# Supplementary Note: Paired Mutations in a 64-Residue Minibinder Against a Kitasatospora Thioesterase Domain

## The target surface and the starting design

The surface covered by the binder combines two exposed β-strands, a largely nonpolar group of helices, and connecting loops that carry a few charged residues. It belongs to a thioesterase domain-containing protein from an unclassified Kitasatospora species; the sequence shown may be one domain of a longer protein. All structures here are modelled, and every stated effect on binding rests on a computed interface score, not on an experiment.

Target sequence: MPRKTYRAFDSSPLWGTPVKVDPLRAPALAERLLTLADLASCYAEELIGPDDEECTVMGYCLGAGFALALAEAVSCRIPVTKVVLLDPAELSREQCQIVLNRLAGGRDTDPDAPDIRDIPADQAFSLGTAHLKTRLDETLANLPDAARAELLRMNTSWFGFVLASATAELPRLDVDLRSVFSRDVQGSGFIPLSDGVDRLDVPASEFFSALCGSDLVAALR

Starting binder sequence: MSPLDPPYSLLSNPKKVKEWIRVLRRNIEESERENGYIDYREAVERTKDEVFPDAGFEEVYIYR

Predicted structure:
Amino acid sequence: MPRKTYRAFDSSPLWGTPVKVDPLRAPALAERLLTLADLASCYAEELIGPDDEECTVMGYCLGAGFALALAEAVSCRIPVTKVVLLDPAELSREQCQIVLNRLAGGRDTDPDAPDIRDIPADQAFSLGTAHLKTRLDETLANLPDAARAELLRMNTSWFGFVLASATAELPRLDVDLRSVFSRDVQGSGFIPLSDGVDRLDVPASEFFSALCGSDLVAALR
Amino acid sequence: MSPLDPPYSLLSNPKKVKEWIRVLRRNIEESERENGYIDYREAVERTKDEVFPDAGFEEVYIYR
């Protein structure tokens, strides 16, 4: 089964043609810490063709901050008529530490990991990626060097995206911004940015089933 | 699953490490057969999609 978020909106012809934007594909993300605005700039020119007149941007969970950055970058080319945030998530620097520890060793604590919670984010990126390299070299020594380098690139890109998201200042856009939350979200920095807020009284794990079964998909068009 | 669970972590448990290595070695062999050389990025990306098919907490779409 392909992506559930895509499927939820693919059942309606009213949203136009979906184009998935994978923030993790940008080569620079694995090389240095980017802002979400930097990352969005990597995509904005290539996403909009000469016949496109307007667009809607949708972001799910950890993609919400990037969706805002992308909407801002794209708005220089064509009107962004709406941004839809689905169960948008925020990350703290504490949570970035947990992500690093889980990437490196699958556990919430890692006594060998650098403490990245209270240092500049670019230093956190450098120390975290060095730690990931050490762990991959130890665990996967039998793989070709080129395969390990690609695995490091993939893990570094995820960690850099998480850091960029955790350090982002969320833009206030002059666009119709709609957010939908699961029951699990109690408060959010996305709420004061939103022109409309809806809630589905279900846990995050049931969010898309509830969304697809509701009238909300039509209302978010 | 949670947004804090990294979708591409090989190091999360021993069974995933073993599965990843097995699938990756197969995809490296297939890449060499298909291309006449090893495209390591392609092989790693295929392995990611096979071992972690439910990743997607970072999904962003543009509708145009």
């Amino acid at each position: 089964m392909p992506r559930k978020t895509y499927r939820a909106f693919d059942s309606s012809p009213l949203w136009g043609t979906p184009v998935k934007v994978d923030p993790l594909r940008a080569p620079a993300l694995a090389e240095r810490l980017l802002t979400l605005a930097d990352l969005a700039s990597c995509y904005a020119e290539e996403l909009i063709g000469p016949d496109d007149e307007e667009c809607t941007v949708m972001g799910y969970c950890l993609g919400a901050g990037f969706a805002l950055a992308l909407a801002e970058a794209v708005s220089c080319r064509i009107p962004v008529t709406k941004v839809v945030l689905l169960d948008p998530a925020e990350l703290s620097r504490e949570q970035c530490q947990i992500v690093l520890n889980r990437l490196a060793g699958g556990r919430d604590t890692d006594p060998d990991a650098p403490d990245i919670r209270d240092i500049p984010a670019d230093q956190a990126f450098s120390l975290g990626t060095a730690h990931l390299k050490t762990r991959l070299d130890e665990t996967l020594a039998n793989l070709p060097d080129a395969a390990r380098a690609e695995l490091l690139r993939m893990n570094t890109s995820w960690f850099g995206f998480v850091l960029a998201s955790a350090t982002a200042e969320l833009p206030r856009l002059d666009v119709d911004l709609r957010s939908v939350f699961s029951r699990d979200v109690q408060g959010s920095g996305f709420i004061p940015l939103s022109d409309g807020v809806d809630r589905l009284d279900v846990p995050a794990s049931e969010f898309f089933s509830a969304l697809c079964g509701s009238d909300l998909v039509a209302a978010l068009r | 699953m949670s947004p804090l669970d990294p979708p591409y972590s090989l190091l999360s448990n021993p069974k995933k490490v073993k599965e990843w290595i097995r699938v990756l070695r197969r995809n490296i062999e297939e890449s060499e057969r298909e291309n006449g050389y090893i495209d390591y990025r392609e092989a790693v990306e295929r392995t990611k999609d096979e071992v972690f098919p439910d990743a997607g907490f970072e999904e962003v779409y543009i509708y145009r």

The binder's C-terminal strand, residues 60 to 63, forms backbone hydrogen bonds with target Val19 and Val21 on one strand and target Thr56 and Met58 on the other. Its N-terminal loop runs past target Arg102, and its two helices lie near target residues 140 to 154. Each step below changes two binder residues in the running best design, called the baseline.

## Tryptophan 20 to phenylalanine, with tyrosine 61 to phenylalanine

Binder Trp20, in the first helix, contacts target Leu151 and Met154. Binder Tyr61, in the strand, touches target Tyr6, Lys20 and Met58 and shares a backbone hydrogen bond with Met58.

Seemingly, the double variant's predicted affinity for the target is higher than that of the starting design, so it becomes the baseline. Phe20 keeps only Leu151, while Phe61 retains its contacts and adds target Pro18. Losing the tyrosine hydroxyl may make residue 61 easier to bury, but the pair does not show which mutation matters.

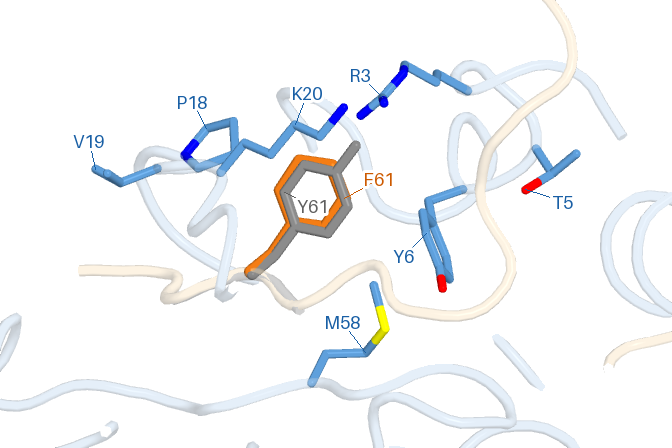
Close-up of tyrosine 61 to phenylalanine, with the old side chain in gray, the new one in orange, and target residues including Tyr6, Pro18, Lys20 and Met58 in blue. Dashes in these pictures mark polar contacts in a single prediction; the discussion ignores those that don't recur across predictions.

## Leucine 11 to isoleucine, with arginine 25 to methionine

Binder Leu11, in the N-terminal loop, rests against target Ala104, Arg135, Leu136 and Thr139. Binder Arg25, in the first helix, only brushes target Asn142.

What this pair produces, where the target is concerned, is weaker predicted binding; the baseline stands. Ile11 touches only target Ala104 and Gly105, while Met25 gains target Pro144. The different branching of isoleucine may fill the site near Leu136 less well.

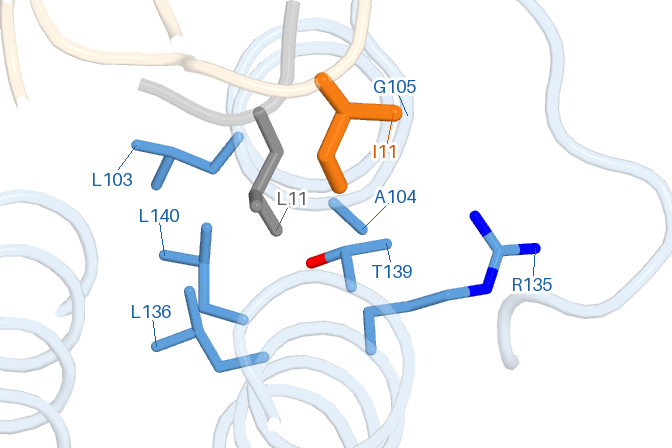
Close-up of leucine 11 to isoleucine beside target Ala104, Arg135, Leu136 and Thr139.

## Phenylalanine 57 to glycine, with isoleucine 62 to valine

Binder Phe57, in the loop before the strand, contacts target Tyr60, Cys61 and Leu62 and forms backbone hydrogen bonds with Leu62 and Gly63. Binder Ile62, in the strand, touches target Leu47, Cys55 and Leu70 and pairs through its backbone with Val19.

For this pair, predicted binding to the target is higher, and both mutations enter the baseline. Gly57 makes only marginal contact with the target, and Val62 keeps Cys55 and the backbone pairing. These shrinking contacts do not explain the gain, though valine, like isoleucine, is well suited to a strand.

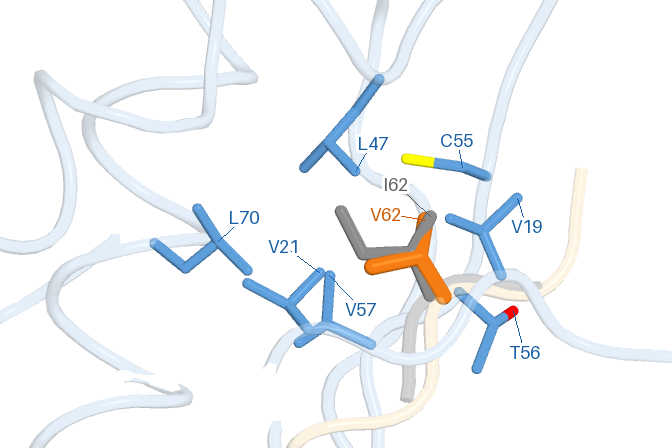
Close-up of isoleucine 62 to valine near target Val19, Leu47, Cys55 and Leu70.

## Leucine 10 to phenylalanine, with valine 17 to lysine

Binder Leu10, in the N-terminal loop, lies at the margin of target Leu140 and Leu151. Binder Val17, in the first helix, has only slight contact with target Leu140.

Seemingly, this variant's predicted affinity for the target is higher than the baseline's, and both mutations are carried forward. Phe10 now makes firm contact with target Leu140, Leu151 and Met154, whereas Lys17 stays peripheral, near Thr139 and Leu140. The larger aromatic side chain probably covers more of this nonpolar patch, although lysine's share is not isolated.

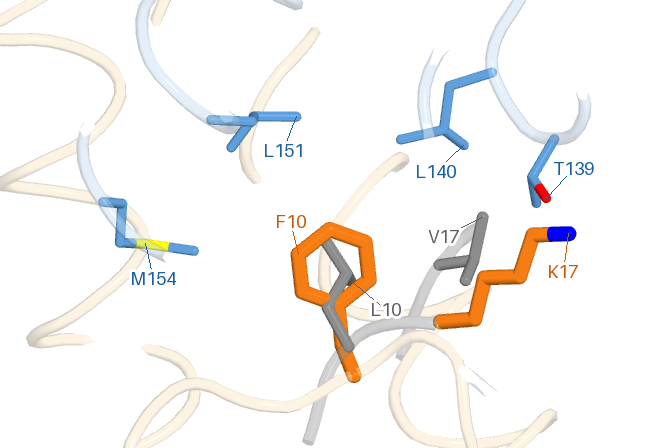
Close-up of leucine 10 to phenylalanine and valine 17 to lysine near target Thr139, Leu140, Leu151 and Met154.

## Glutamate 58 to tyrosine, with valine 60 to lysine

Binder Glu58, in the loop before the strand, contacts target Pro23, Leu24, Trp158 and Phe161 but sits near the like-charged Asp22. Binder Val60, in the strand, touches target Phe66, Ala67 and Leu70 and pairs through its backbone with Val21.

What this pair produces, where the target is concerned, is weaker predicted binding, so the baseline is unchanged. Tyr58 keeps only Leu24 and Trp158. Lys60 retains the backbone pairing but loses Ala67 and Leu70; placing a charge against this nonpolar surface is a likely cost.

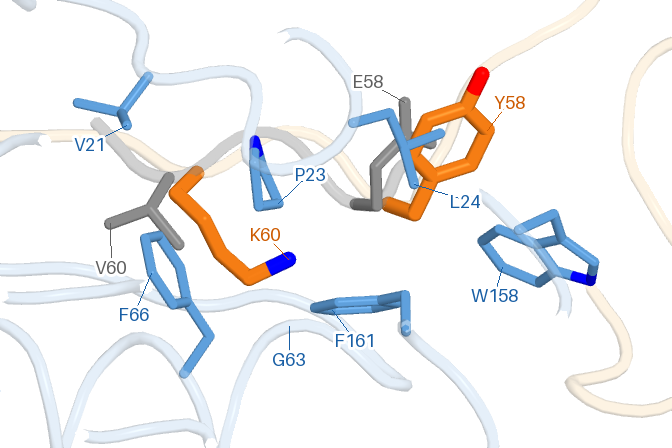
Close-up of valine 60 to lysine and glutamate 58 to tyrosine near target Val21, Phe66, Trp158 and Phe161.

## Phenylalanine 20 to tryptophan, with isoleucine 28 to leucine

Binder Phe20 contacts target Leu151. Binder Ile28, also in the first helix, only grazes target Ala147.

For this pair, predicted binding to the target is lower, and the baseline stands. Trp20 still reaches only Leu151, and Leu28 has no lasting target contact. The bulk of tryptophan appears to buy no extra contact here, though the leucine mutation may also contribute.

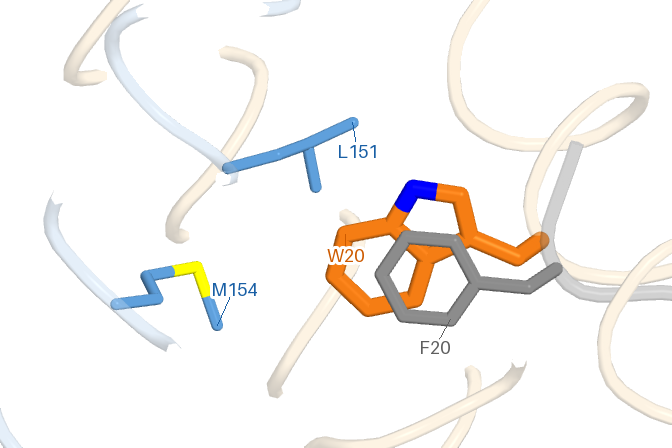
Close-up of phenylalanine 20 to tryptophan near target Leu151 and Met154.

## Isoleucine 28 to methionine, with tyrosine 63 to histidine

Binder Ile28 again makes only marginal contact with target Ala147. Binder Tyr63, in the strand, contacts target Trp15, Pro18 and Met58; its side chain hydrogen-bonds to the backbone of Phe9, and its own backbone pairs with Thr56.

Seemingly, the variant's predicted affinity for the target is the same as the baseline's, and neither mutation is kept. Met28 remains marginal. His63 loses Pro18 and Met58 but keeps Trp15 and hydrogen-bonds to that residue's backbone. Histidine, both aromatic and polar, may replace enough of tyrosine's role.

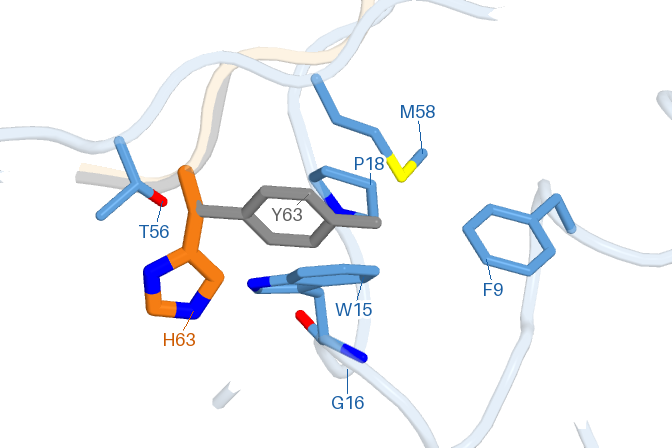
Close-up of tyrosine 63 to histidine near target Phe9, Trp15, Pro18 and Met58.

## Proline 3 to phenylalanine, with tyrosine 63 to phenylalanine

Binder Pro3, in the N-terminal loop, touches target Leu62, Ala89 and Leu91. Binder Tyr63 has the contacts described in the previous step.

What this pair produces, where the target is concerned, is unaltered predicted binding, and the baseline is retained. Phe3 exchanges Ala89 for target Gln95. Phe63 gives up the side-chain hydrogen bond but contacts Phe9 directly, along with Trp15, Pro18 and Met58. Retaining the aromatic ring may offset the missing hydroxyl.

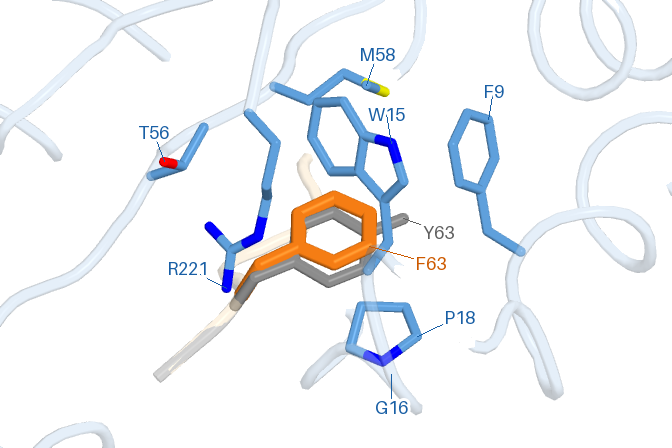
Close-up of tyrosine 63 to phenylalanine near target Phe9, Trp15, Pro18 and Met58.

## Aspartate 5 to glutamate, with valine 44 to alanine

Binder Asp5, in the N-terminal loop, forms a salt bridge with target Arg102. Binder Val44, in the second helix, contacts target Glu150 and Leu151.

For this pair, predicted binding to the target is lower, and the baseline stays. Glu5 preserves the salt bridge, while Ala44 only skims Glu150 and Met154. Alanine's smaller side chain is a plausible cause, but the longer acid at position 5 cannot be ruled out.

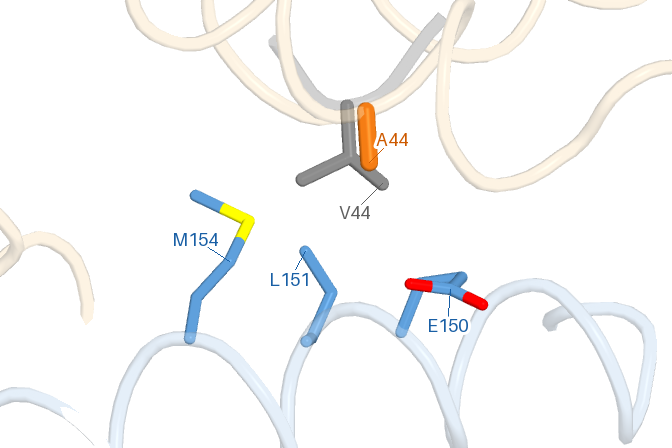
Close-up of valine 44 to alanine near target Glu150, Leu151 and Met154.

## Serine 12 to aspartate, with valine 62 to leucine

Binder Ser12, in the N-terminal loop, touches target Gly105. Binder Val62 contacts target Cys55 and pairs through its backbone with Val19.

Seemingly, this variant's predicted affinity for the target is lower than the baseline's, so neither mutation is adopted. Yet Asp12 gains a salt bridge with target Arg107, and Leu62 adds Leu47 while keeping the backbone pairing. The listed contacts do not explain the loss. Binder Met1 does lose its contacts with target Tyr60 and Cys61, but the same happens in the two steps with unchanged binding at position 63.

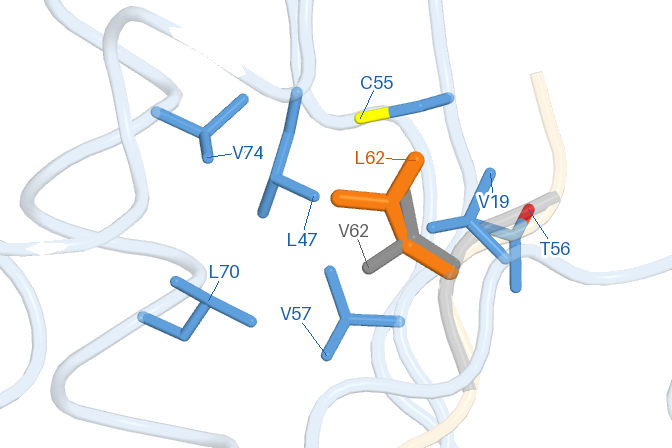
Close-up of valine 62 to leucine near target Val19, Leu47, Cys55 and Val57.

## Valine 60 to isoleucine, with arginine 64 to leucine

Binder Val60 contacts target Phe66, Ala67 and Leu70. Binder Arg64, in the C-terminal loop, touches target Val19, forms a salt bridge with Asp52, and hydrogen-bonds through its side chain to the backbone of Leu47.

What this pair produces, where the target is concerned, is unaltered predicted binding; the baseline holds. Ile60 keeps Val60's contacts and adds Gly63, while Leu64 retains only nonpolar contact with Asp52. Isoleucine's extra nonpolar surface may compensate for the lost charge pair.

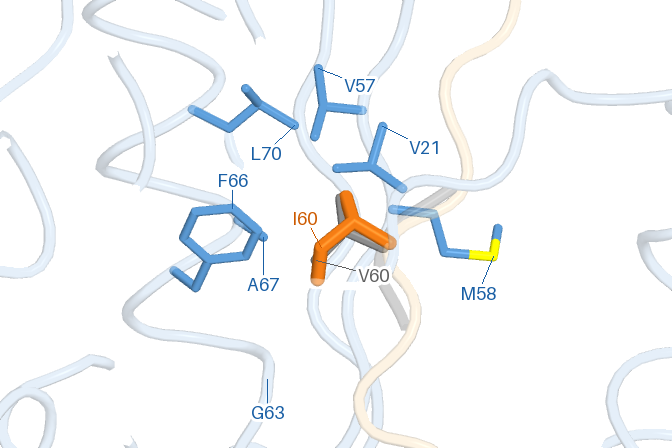
Close-up of valine 60 to isoleucine near target Val21, Gly63, Phe66 and Leu70.

## Phenylalanine 61 to glutamate, with valine 62 to leucine

Binder Phe61 contacts target Tyr6, Phe9, Asp10, Pro18 and Lys20. Binder Val62 again touches Cys55.

For this pair, predicted binding to the target is steady, and the baseline is not replaced. Glu61 forms a salt bridge with Lys20 but lies near the like-charged Asp10, while Leu62 reaches Ile48, Cys55 and Val57. Attraction to Lys20 may balance repulsion from Asp10 and the loss of the ring.

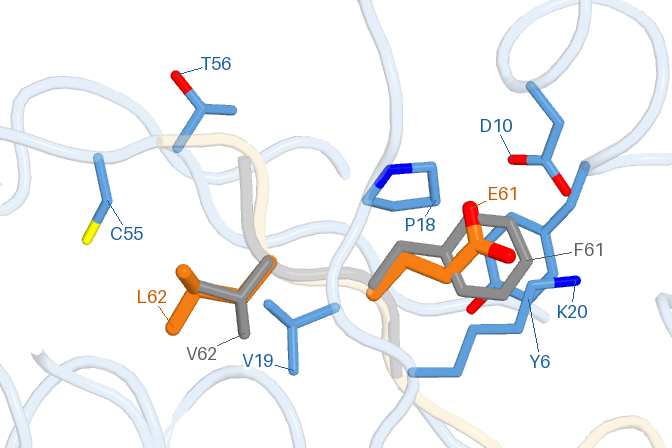
Close-up of phenylalanine 61 to glutamate and valine 62 to leucine near target Tyr6, Asp10, Lys20 and Cys55.

## Proline 6 to arginine, with alanine 55 to glutamine

Binder Pro6, in the N-terminal loop, contacts target Arg102, Leu103 and Trp158. Binder Ala55, in the loop before the strand, hydrogen-bonds through its backbone to target Arg3.

Seemingly, the variant's predicted affinity for the target is the same as the baseline's, and neither mutation advances. Arg6 keeps only Trp158, perhaps because its charge matches that of Arg102. Gln55 preserves the backbone hydrogen bond.

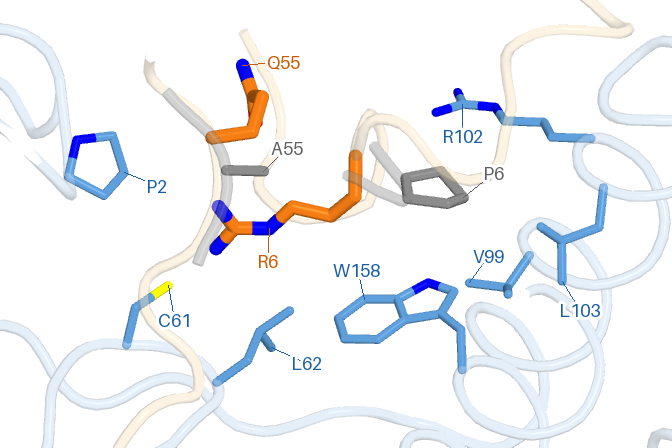
Close-up of proline 6 to arginine and alanine 55 to glutamine near target Pro2, Arg102, Leu103 and Trp158.

## Phenylalanine 20 to arginine, with valine 62 to phenylalanine

Binder Phe20 contacts target Leu151, and binder Val62 touches target Cys55.

What this pair produces, where the target is concerned, is unaltered predicted binding, so the baseline remains. Arg20 has no lasting target contact, whereas Phe62 reaches Val19, Leu47, Cys55, Val57 and Val74. The larger nonpolar side chain at 62 may offset the contact lost at 20.

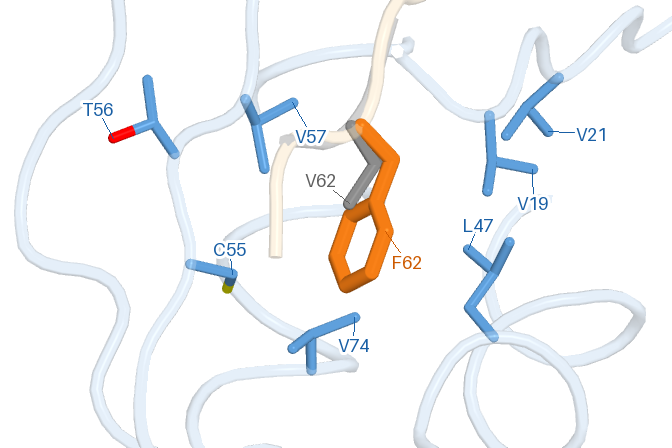
Close-up of valine 62 to phenylalanine near target Val19, Leu47, Val57 and Val74.

## Leucine 11 to histidine, with valine 62 to glycine

Binder Leu11 now contacts target Ala104 and Leu140. Binder Val62 still touches Cys55.

For this pair, predicted binding to the target is lower, and the baseline persists. His11 exchanges Leu140 for Gly105 and Thr139, and Gly62 keeps only the backbone pairing with Val19. Both mutations remove nonpolar side-chain surface, a plausible shared cause.

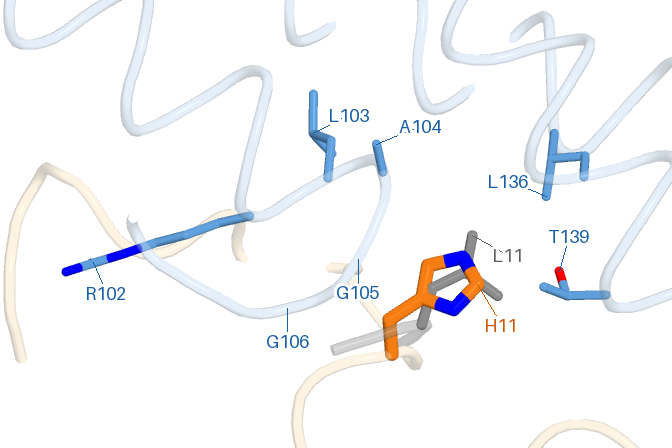
Close-up of leucine 11 to histidine near target Ala104, Gly105, Leu136 and Thr139.

## Methionine 1 to phenylalanine, with leucine 11 to valine

Binder Met1, at the start of the N-terminal loop, contacts target Tyr60, Cys61 and Leu62 and hydrogen-bonds through its backbone to Tyr60. Binder Leu11 contacts target Ala104 and Leu140.

Seemingly, this variant's predicted affinity for the target is lower than the baseline's, and neither mutation is kept. Phe1 retains only Cys61, and Val11 touches only Leu103. Valine's shorter side chain may no longer reach Leu140, though the change at position 1 may matter too.

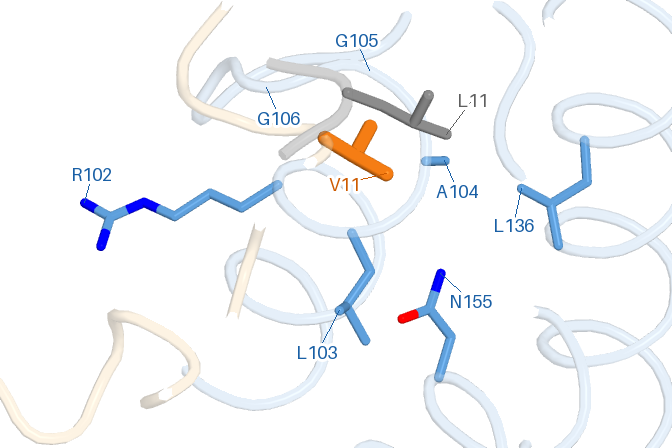
Close-up of leucine 11 to valine near target Leu103, Ala104, Gly105 and Leu136.

## The best design

The best design overall carries phenylalanine at 10, 20 and 61, lysine at 17, glycine at 57 and valine at 62. Its predicted binding is far stronger than that of the starting design, and its modelled interface is confident.

Final binder sequence: MSPLDPPYSFLSNPKKKKEFIRVLRRNIEESERENGYIDYREAVERTKDEVFPDAGGEEVFVYR

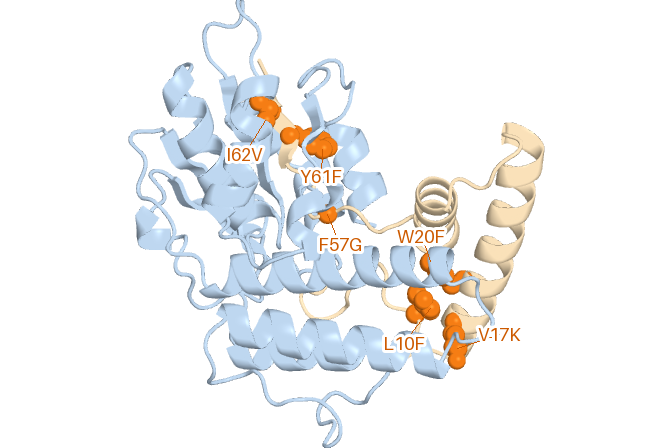
The whole final complex, with the target in pale blue, the binder in pale orange, and side chains that differ from the start as orange spheres.

## What this target wants from a binder

The predictions favor a binder strand paired with both target strands. Within it, position 60 calls for a compact nonpolar side chain: isoleucine is tolerated alongside a second change, while the pair containing lysine is weaker. Valine suits position 62; larger nonpolar residues bring no gain in their pairs, and the pair containing glycine is weaker. Position 61 accepts phenylalanine, and an aromatic residue serves at 63.

In the N-terminal loop, leucine 11 is the most consistent preference, since isoleucine, histidine and valine each appear in a weaker pair. Phenylalanine at 10 suits the nonpolar patch around target Leu140, Leu151 and Met154, although it arrived with lysine 17. An acid at 5 can pair with target Arg102, but that salt bridge alone does not secure strong predicted binding.

On the helices, phenylalanine at 20 appears preferable to tryptophan in both directions tested, always with a partner mutation; the unchanged result with arginine suggests that an aromatic ring is not essential. Valine at 44 seems worth keeping over alanine, with the same caution.

The predictions advise against placing lysine at 60, trimming leucine 11, or adding bulk at 20. They also caution against counting contacts: glycine 57 arrives in a stronger pair despite touching less, and aspartate 12 in a weaker one despite a new salt bridge.